# Side-chain replacements in a minibinder against a DUF192 protein

The target is a DUF192 domain-containing protein from Sporomusaceae.

Target sequence: MQLRNLSRSNQVLVEELQVADTVWKRLRGLLGRKQLGENEGMVIVPSNAVHTIGMAFALDLLFLGCDGTILKVEPDVRPWRMRFCWKAHAVVELPAGSLQHLSCQVGEQVAWN

Starting binder sequence: SKKERARKILRKALEYYEKNGDPTPENIEKAKELFAKLLDAVADQYEEEADAIVEELKKLFKDPEVYEMMAVYIFEALAELKN

Here is the predicted structure of the unmutated complex.
């Protein structure tokens, strides 16, 4: 699956997006890994919080509303941290540093397919 | 309640830690204290306090296998607070 910015002519943000709809899928996909690949990402849905407990690498985070609107952007979240966005319906996890190169801002709308 | 379900999961985490982590009595008591504080900090969405607590928990879990399993228990407990 791909993540795209609908507010920017469907610009591709993540080429290989994995979808996690259970805590077990996220654990299987991320926990125990040494890194997330440069073109990879994960969307956790439903979720309004993310923690990096037990991870070996940092992440960039996007908190999304139920319509894919970016509500909060958190760059460079190190392991063993907690981040919250109570209005969020999904969280996108990206390799740390991705947000330096990607065009996405609070208020823009993203989607995956 | 959400907190009670989360506390039940963290009690299982303490049992696992005691059996597999070779903790001192002080380590067990510290983990209990930190788990209780963590649930409160997460429920109130105090990011800085929650970060400090999970960093302390990380220091208690030295064995890589125990560390990963404790992360699983904490994941599950925090998921209960969301429901």
């Amino acid at each position: 699956m791909q993540l795209r910015n609908l507010s920017r002519s469907n610009q591709v943000l993540v080429e290989e997006l994995q979808v996690a709809d259970t805590v077990w899928k996220r654990l299987r996909g991320l926990l125990g890994r040494k890194q997330l690949g440069e073109n990879e990402g994960m969307v956790i849905v439903p979720s309004n919080a993310v923690h990096t407990i037990g991870m070996a690498f940092a992440l960039d985070l996007l908190f999304l509303g139920c319509d894919g609107t970016i509500l909060k952007v958190e760059p460079d979240v190190r392991p063993w941290r907690m981040r919250f966005c109570w209005k969020a319906h999904a969280v996108v996890e990206l390799p740390a540093g991705s947000l330096q190169h990607l065009s996405c801002q609070v208020g823009e709308q993203v989607a995956w397919n | 309640s959400k907190k009670e379900r989360a506390r039940k999961i963290l009690r299982k985490a303490l049992e696992y830690y005691e059996k597999n982590g070779d903790p001192t009595p002080e380590n067990i008591e510290k983990a209990k204290e930190l788990f209780a504080k963590l649930l409160d900090a997460v429920a109130d969405q105090y990011e800085e306090e929650a970060d400090a607590i999970v960093e302390e928990l990380k220091k208690l879990f030295k064995d890589p296998e125990v560390y990963e399993m404790m992360a699983v228990y904490i994941f599950e407990a925090l998921a209960e607070l969301k429901n």

None of these binders has been made or tested, so all structures and binding effects are predictions.

## Threonine in place of Glu47

Q: Glu47, in the binder's third helix, forms a salt bridge with target Lys72, lies against Arg83 and Phe84, and hydrogen-bonds to the Phe84 backbone. It also sits near the like charge of target Glu74. What does threonine do here?

A: Predicted binding is weaker, and the starting design remains the current lead. No reliable binding pose emerges, probably because threonine is too short to reach the same partners and has no charge to offer Lys72.

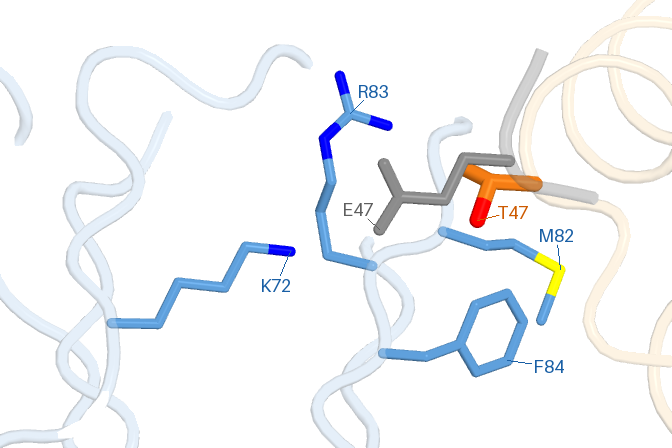
Threonine (orange) in place of Glu47 (gray), with target Lys72, Met82, Arg83 and Phe84 in blue. Throughout, dashed lines are the polar contacts of just the one model drawn; some don't hold up in repeat predictions, and the text doesn't count them.

## Lysine in place of Glu68

Q: Glu68, in the binder's fourth helix, only grazes target Leu31. How does reversing its charge with lysine turn out?

A: The calculation favors this candidate, which becomes the current lead. Lys68 makes no consistent contact with the target in this model, so the contacts do not explain the gain.

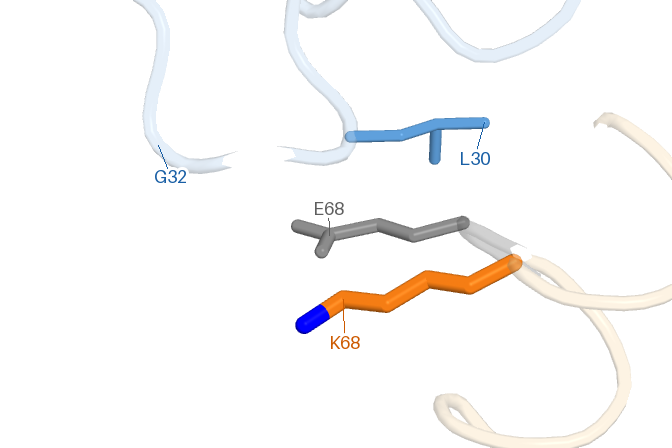
Lysine in place of Glu68, near target Leu30 and Gly32.

## Lysine in place of Phe75

Q: Binder Phe75, also in helix 4, rests against target Leu27 and His51. What happens with lysine in its place?

A: Predicted affinity decreases sharply, and the candidate cannot be placed on the target with confidence. A long, charged side chain is probably hard to accommodate on this partly nonpolar patch.

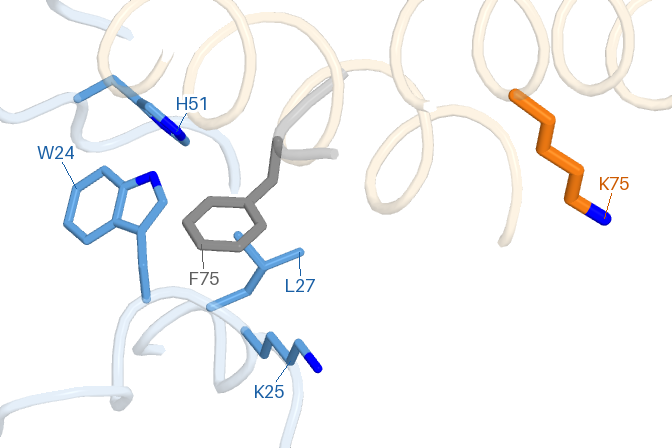
Lysine in place of Phe75, overlaid on the earlier design's pose, with target Trp24, Lys25, Leu27 and His51.

## Tyrosine in place of Val54

Q: Val54, in binder helix 3, nestles among target Ile53, Trp80 and Met82. How does tyrosine compare?

A: It is strongly disfavored by the calculation, which finds no dependable pose. Valine seems to fit this hydrophobic cluster closely, leaving little room for a ring and its hydroxyl.

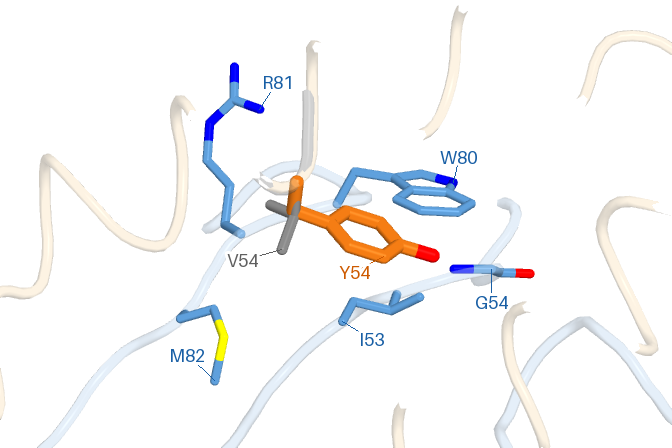
Tyrosine in place of Val54, overlaid on the earlier design's pose, with target Ile53, Trp80 and Met82 among its neighbors.

## Tyrosine in place of Ala50

Q: Ala50, one turn earlier in the same helix, touches target Met82 and Phe84. What is the effect of tyrosine here?

A: The modelled interaction gets weaker. Tyr50 meets target Arg81 and Met82, and the binder shifts. Its Asp51 gains a salt bridge to Arg81, and its Ala71 and Ile74 reach target Trp80. However, Asp51 loses its hydrogen bond to the Met82 backbone, and binder Val54 leaves target Ile53 and Met82. The ring apparently pushes the helix out of a better fit.

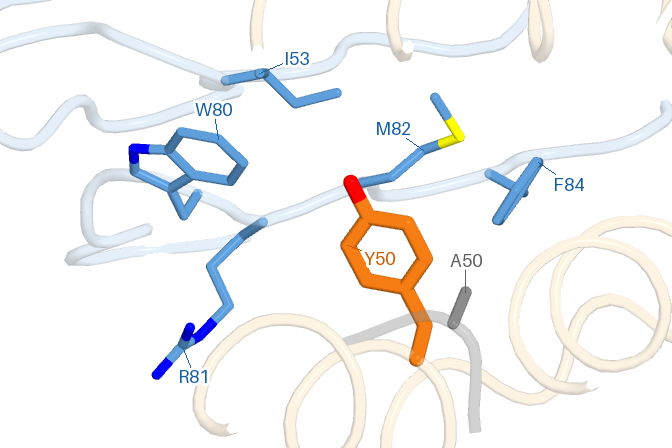
Tyrosine in place of Ala50, with target Ile53, Trp80, Arg81, Met82 and Phe84.

## Glycine in place of Asp51

Q: Asp51, in binder helix 3, touches target Arg81, hydrogen-bonds to the Met82 backbone and forms a salt bridge with Arg83. How does a candidate with glycine fare?

A: The predicted effect is strongly negative, with no trustworthy pose. Glycine has no side chain to make these interactions, and it may also loosen the helix.

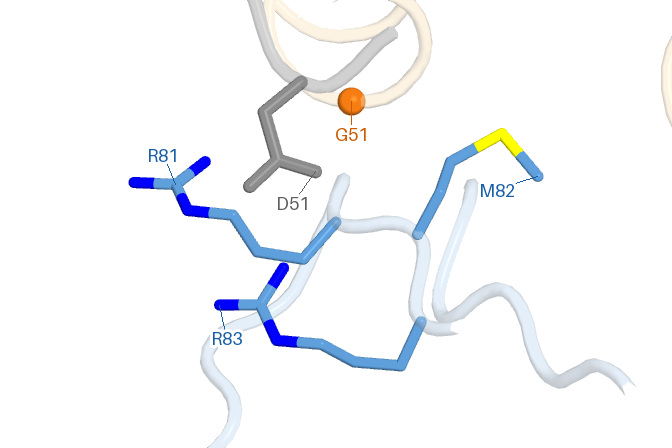
Glycine in place of Asp51, overlaid on the earlier design's pose, with target Arg81, Met82 and Arg83.

## Isoleucine in place of Lys58

Q: Lys58, farther along binder helix 3, lies against target Trp80. What does isoleucine change?

A: Predicted affinity decreases, and the binder's placement becomes uncertain. A stiff side chain that branches near the backbone may sit awkwardly beside the tryptophan, despite being hydrophobic.

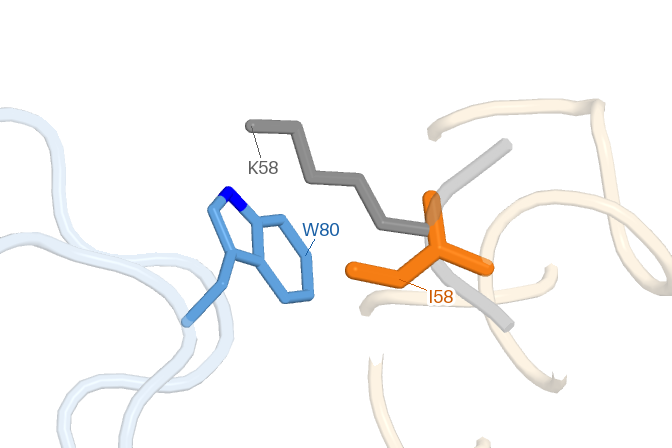
Isoleucine in place of Lys58, beside target Trp80.

## Glutamate in place of Gln45

Q: Gln45, in the binder loop before helix 3, contacts target Phe84 and Trp86. How does the similarly shaped glutamate perform?

A: This replacement is disfavored by the calculation. Glu45 keeps the Phe84 contact but loses Trp86, suggesting that a neutral amide suits this aromatic surface better than a carboxylate.

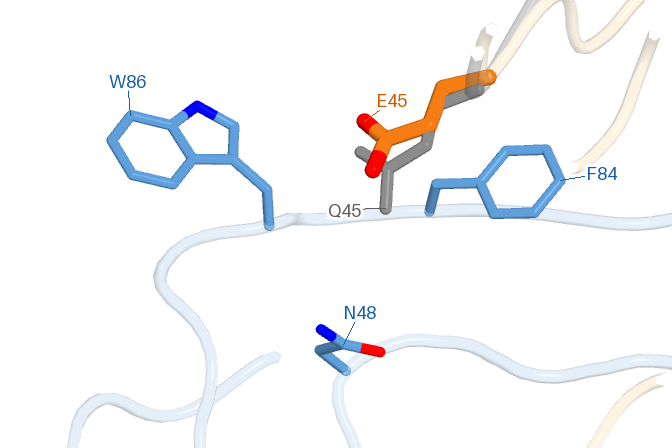
Glutamate in place of Gln45, with target Asn48, Phe84 and Trp86.

## Leucine in place of Lys68

Q: Lys68 of the current lead has no steady partner on the target. What follows from putting leucine there?

A: Predicted binding is weaker, so lysine stays. Leu68 does settle against target Leu31, which leaves the result unexplained and shows that an added contact need not be an improvement.

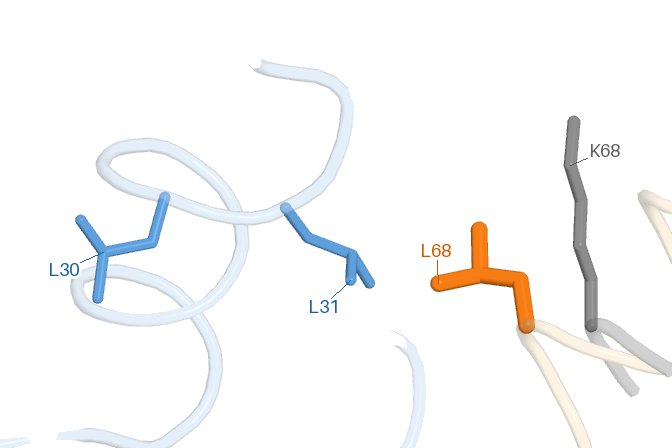
Leucine in place of Lys68, near target Leu30 and Leu31.

## Serine in place of Phe75

Q: The ring of binder Phe75 still lies on target Leu27 and His51. What happens with serine in its place?

A: Predicted affinity increases greatly, and this candidate becomes the current lead. Ser75 touches target Val23 and hydrogen-bonds to His51. Removing bulk may let helix 4 sit more comfortably against the target.

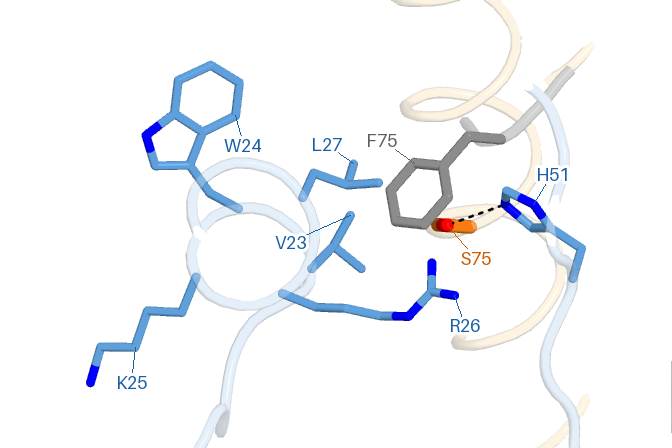
Serine in place of Phe75, with target residues including Val23, Leu27 and His51.

## Methionine in place of Val42

Q: Val42, in binder helix 2, contacts target Met82 and Phe84. How does methionine compare?

A: The modelled interaction gets stronger, and Met42 joins Lys68 and Ser75 in the current lead. It touches only target Met82, while binder Leu78 loses contact with target His51. The flexible side chain may fit Met82 better, but the contacts alone do not account for the gain.

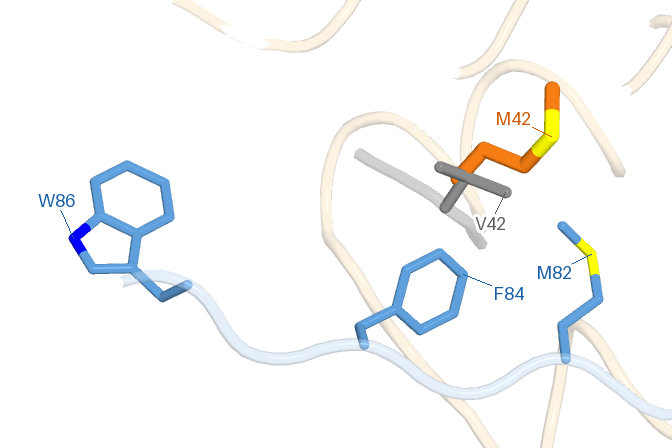
Methionine in place of Val42, with target Met82, Phe84 and Trp86.

## Arginine in place of Ile74

Q: Ile74, in binder helix 4, sits against target His51 and Ile53. What does arginine do here?

A: Predicted binding is much weaker, and no convincing pose is found. The likely cause is a long, charged side chain in a spot suited to nonpolar packing.

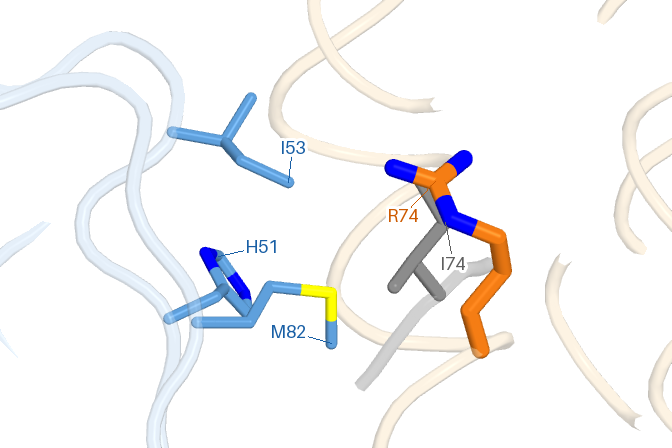
Arginine in place of Ile74, with target His51, Ile53 and Met82.

## Alanine in place of Lys58

Q: Binder Lys58 leans on target Trp80. What is the effect of shortening it to alanine?

A: Predicted affinity is about unchanged, and the current lead keeps lysine. Ala58 still touches Trp80, so lysine's charge and length appear to add little.

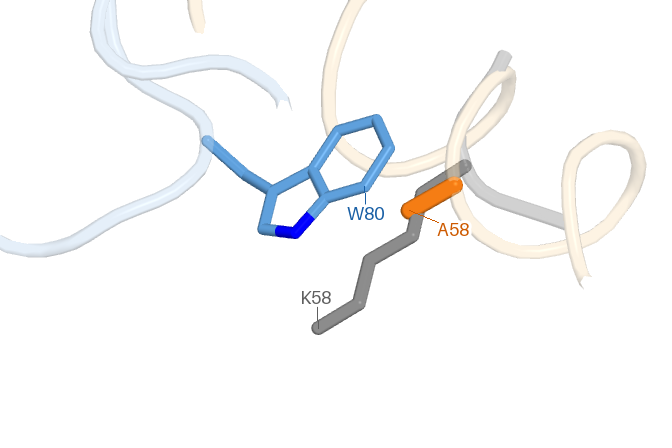
Alanine in place of Lys58, beside target Trp80.

## Lysine in place of Ile74

Q: Binder Ile74 presents a nonpolar surface to target His51 and Ile53. How does lysine fare there?

A: The calculation strongly disfavors it. Lys74 retains only Ile53. Binder Ala71 also loses its backbone hydrogen bond to His51, and binder Lys82 parts from target Pro46 and Ser47. As with arginine, a long, charged side chain seems to disturb how helix 4 sits.

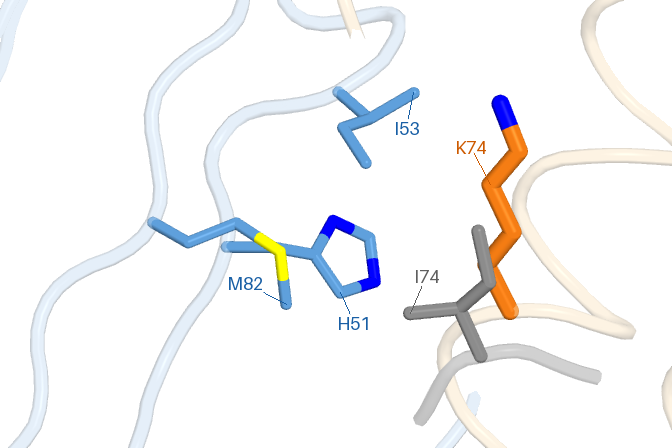
Lysine in place of Ile74, with target His51, Ile53 and Met82.

## Tryptophan in place of Lys58

Q: Target Trp80 is the sole partner of binder Lys58. What happens when the lysine becomes a tryptophan too?

A: The predicted effect is negative. Trp58 contacts Trp80 but gains no other partner. Together with isoleucine and alanine, this suggests that the position tolerates a small or flexible side chain better than rigid bulk.

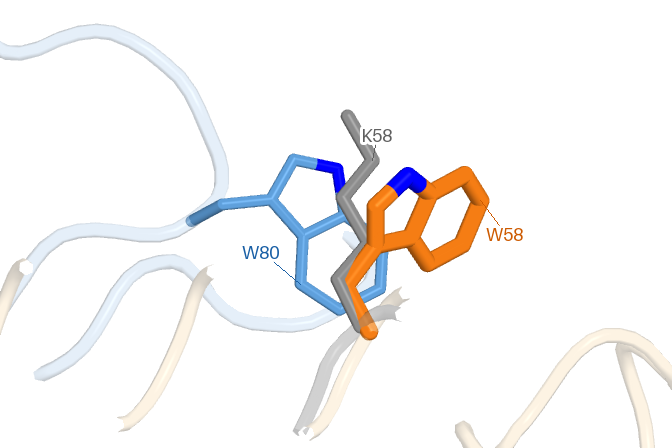
Tryptophan in place of Lys58, beside target Trp80.

## Arginine in place of Glu47

Q: Binder Glu47 pairs with target Lys72 near Glu74, touches Arg83 and Phe84, and bonds to the Phe84 backbone. What does arginine's opposite charge do?

A: The modelled interaction gets far weaker. Arg47 forms a salt bridge with Glu74, but gives up Lys72 and Phe84 and brings its charge close to Arg83. Binder Ile74 and Lys82 also lose target His51 and Pro46, respectively. This mostly positive patch appears to prefer an acid.

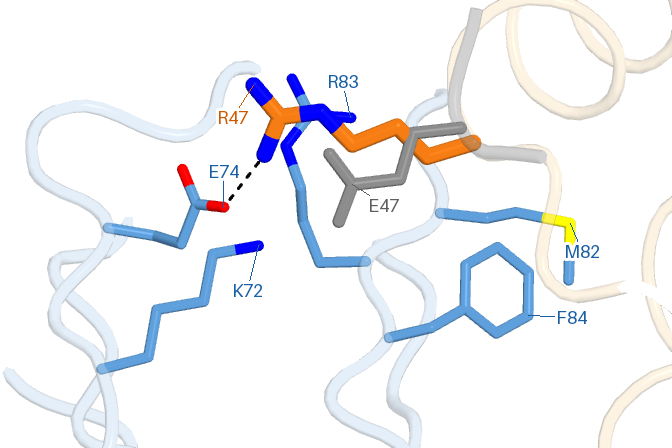
Arginine in place of Glu47, with target Lys72, Glu74, Met82, Arg83 and Phe84.

## Glycine in place of Ser75

Q: Binder Ser75 touches target Val23 and hydrogen-bonds to His51. How does glycine compare?

A: Predicted binding is about the same, and serine is retained. Gly75 only brushes those two residues, while binder Met42 picks up target Phe84 and binder Leu78 picks up target Val50 and His51. Serine's advantage over phenylalanine therefore probably owes more to small size than to its hydrogen bond.

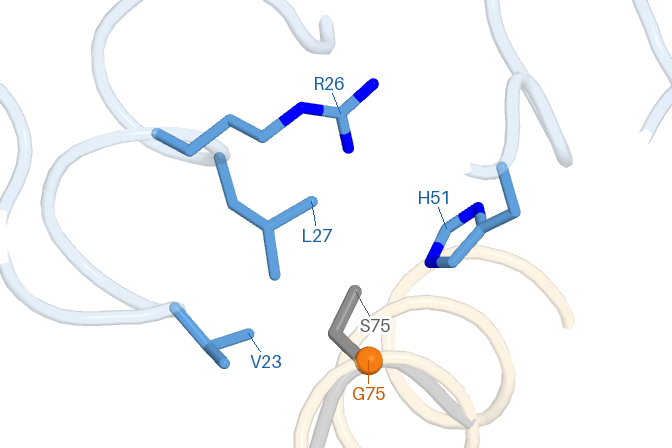
Glycine in place of Ser75, with target Val23, Arg26, Leu27 and His51.

## Phenylalanine in place of Gln45

Q: In the current lead, Gln45 lies against target Phe84 and Trp86 and hydrogen-bonds to the Trp86 backbone. What does phenylalanine do here?

A: Predicted affinity decreases steeply. The binder shifts, and Phe45 makes no lasting target contact. Its ring cannot supply the amide's hydrogen bond and may not fit the same space.

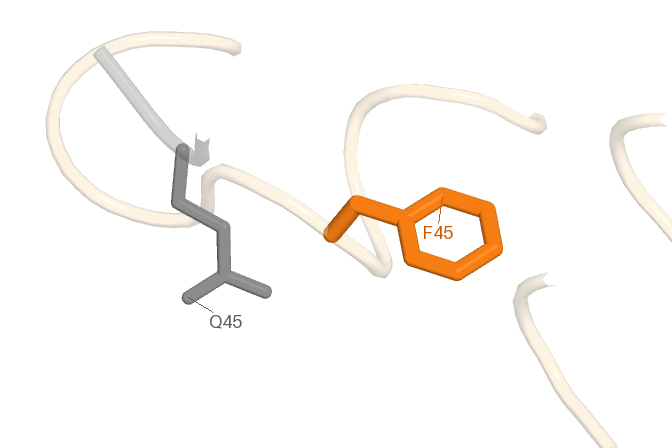
Phenylalanine in place of Gln45, with the old binder overlaid on the new pose and no target residue close enough to draw.

## Glutamate in place of Asp51

Q: Binder Asp51 engages target Arg81, the Met82 backbone and the charge of Arg83. What is the effect of glutamate, one methylene longer?

A: It is heavily disfavored by the calculation, and no reliable pose results. Since the charge is preserved, the position probably depends on aspartate's exact reach.

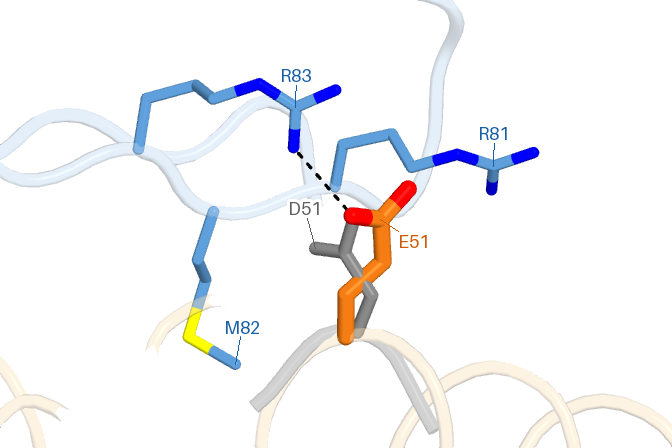
Glutamate in place of Asp51, with target Arg81, Met82 and Arg83.

## The resulting design

The best design overall carries methionine in place of Val42, lysine in place of Glu68 and serine in place of Phe75. Its interface is modelled with confidence, and its predicted binding is much stronger than that of the starting design.

Final binder sequence: SKKERARKILRKALEYYEKNGDPTPENIEKAKELFAKLLDAMADQYEEEADAIVEELKKLFKDPEVYKMMAVYISEALAELKN

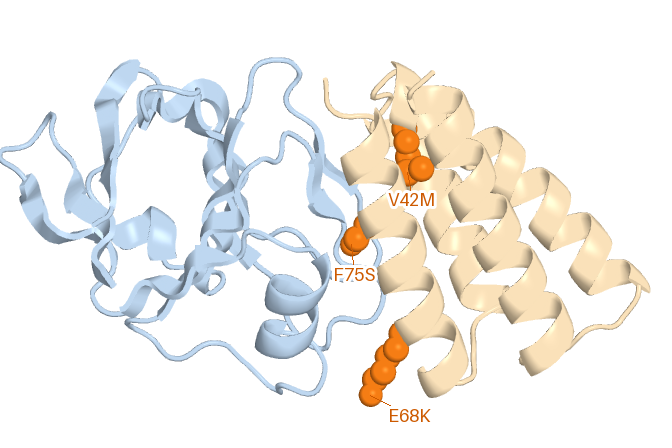
The final complex, with the target pale blue, the binder pale orange and the side chains that differ from the start as orange spheres.

## What this target wants from a binder

The predictions favor precisely placed polar groups along the target stretch from Arg81 to Trp86. Binder Gln45, Glu47 and Asp51 each hydrogen-bond to its backbone, and the two acids pair with target Lys72 and Arg83, respectively. Beside them, the models prefer compact nonpolar residues on the binder: Ala50 against target Met82 and Phe84, and Val54 and Ile74 around target Ile53.

At binder position 75, facing target Val23 and His51, a small residue is favored, with serine and glycine about equal. Methionine at 42 and lysine at 68 also help in the calculation, for less clear reasons, and position 58 accepts lysine or alanine.

The predictions argue against aromatic bulk at binder positions 45, 50, 54, 58 and 75, positive charge at 47, 74 and 75, an acid at 45 and isoleucine at 58. They also disfavor trading Glu47 for threonine, and either removing or lengthening the side chain of Asp51.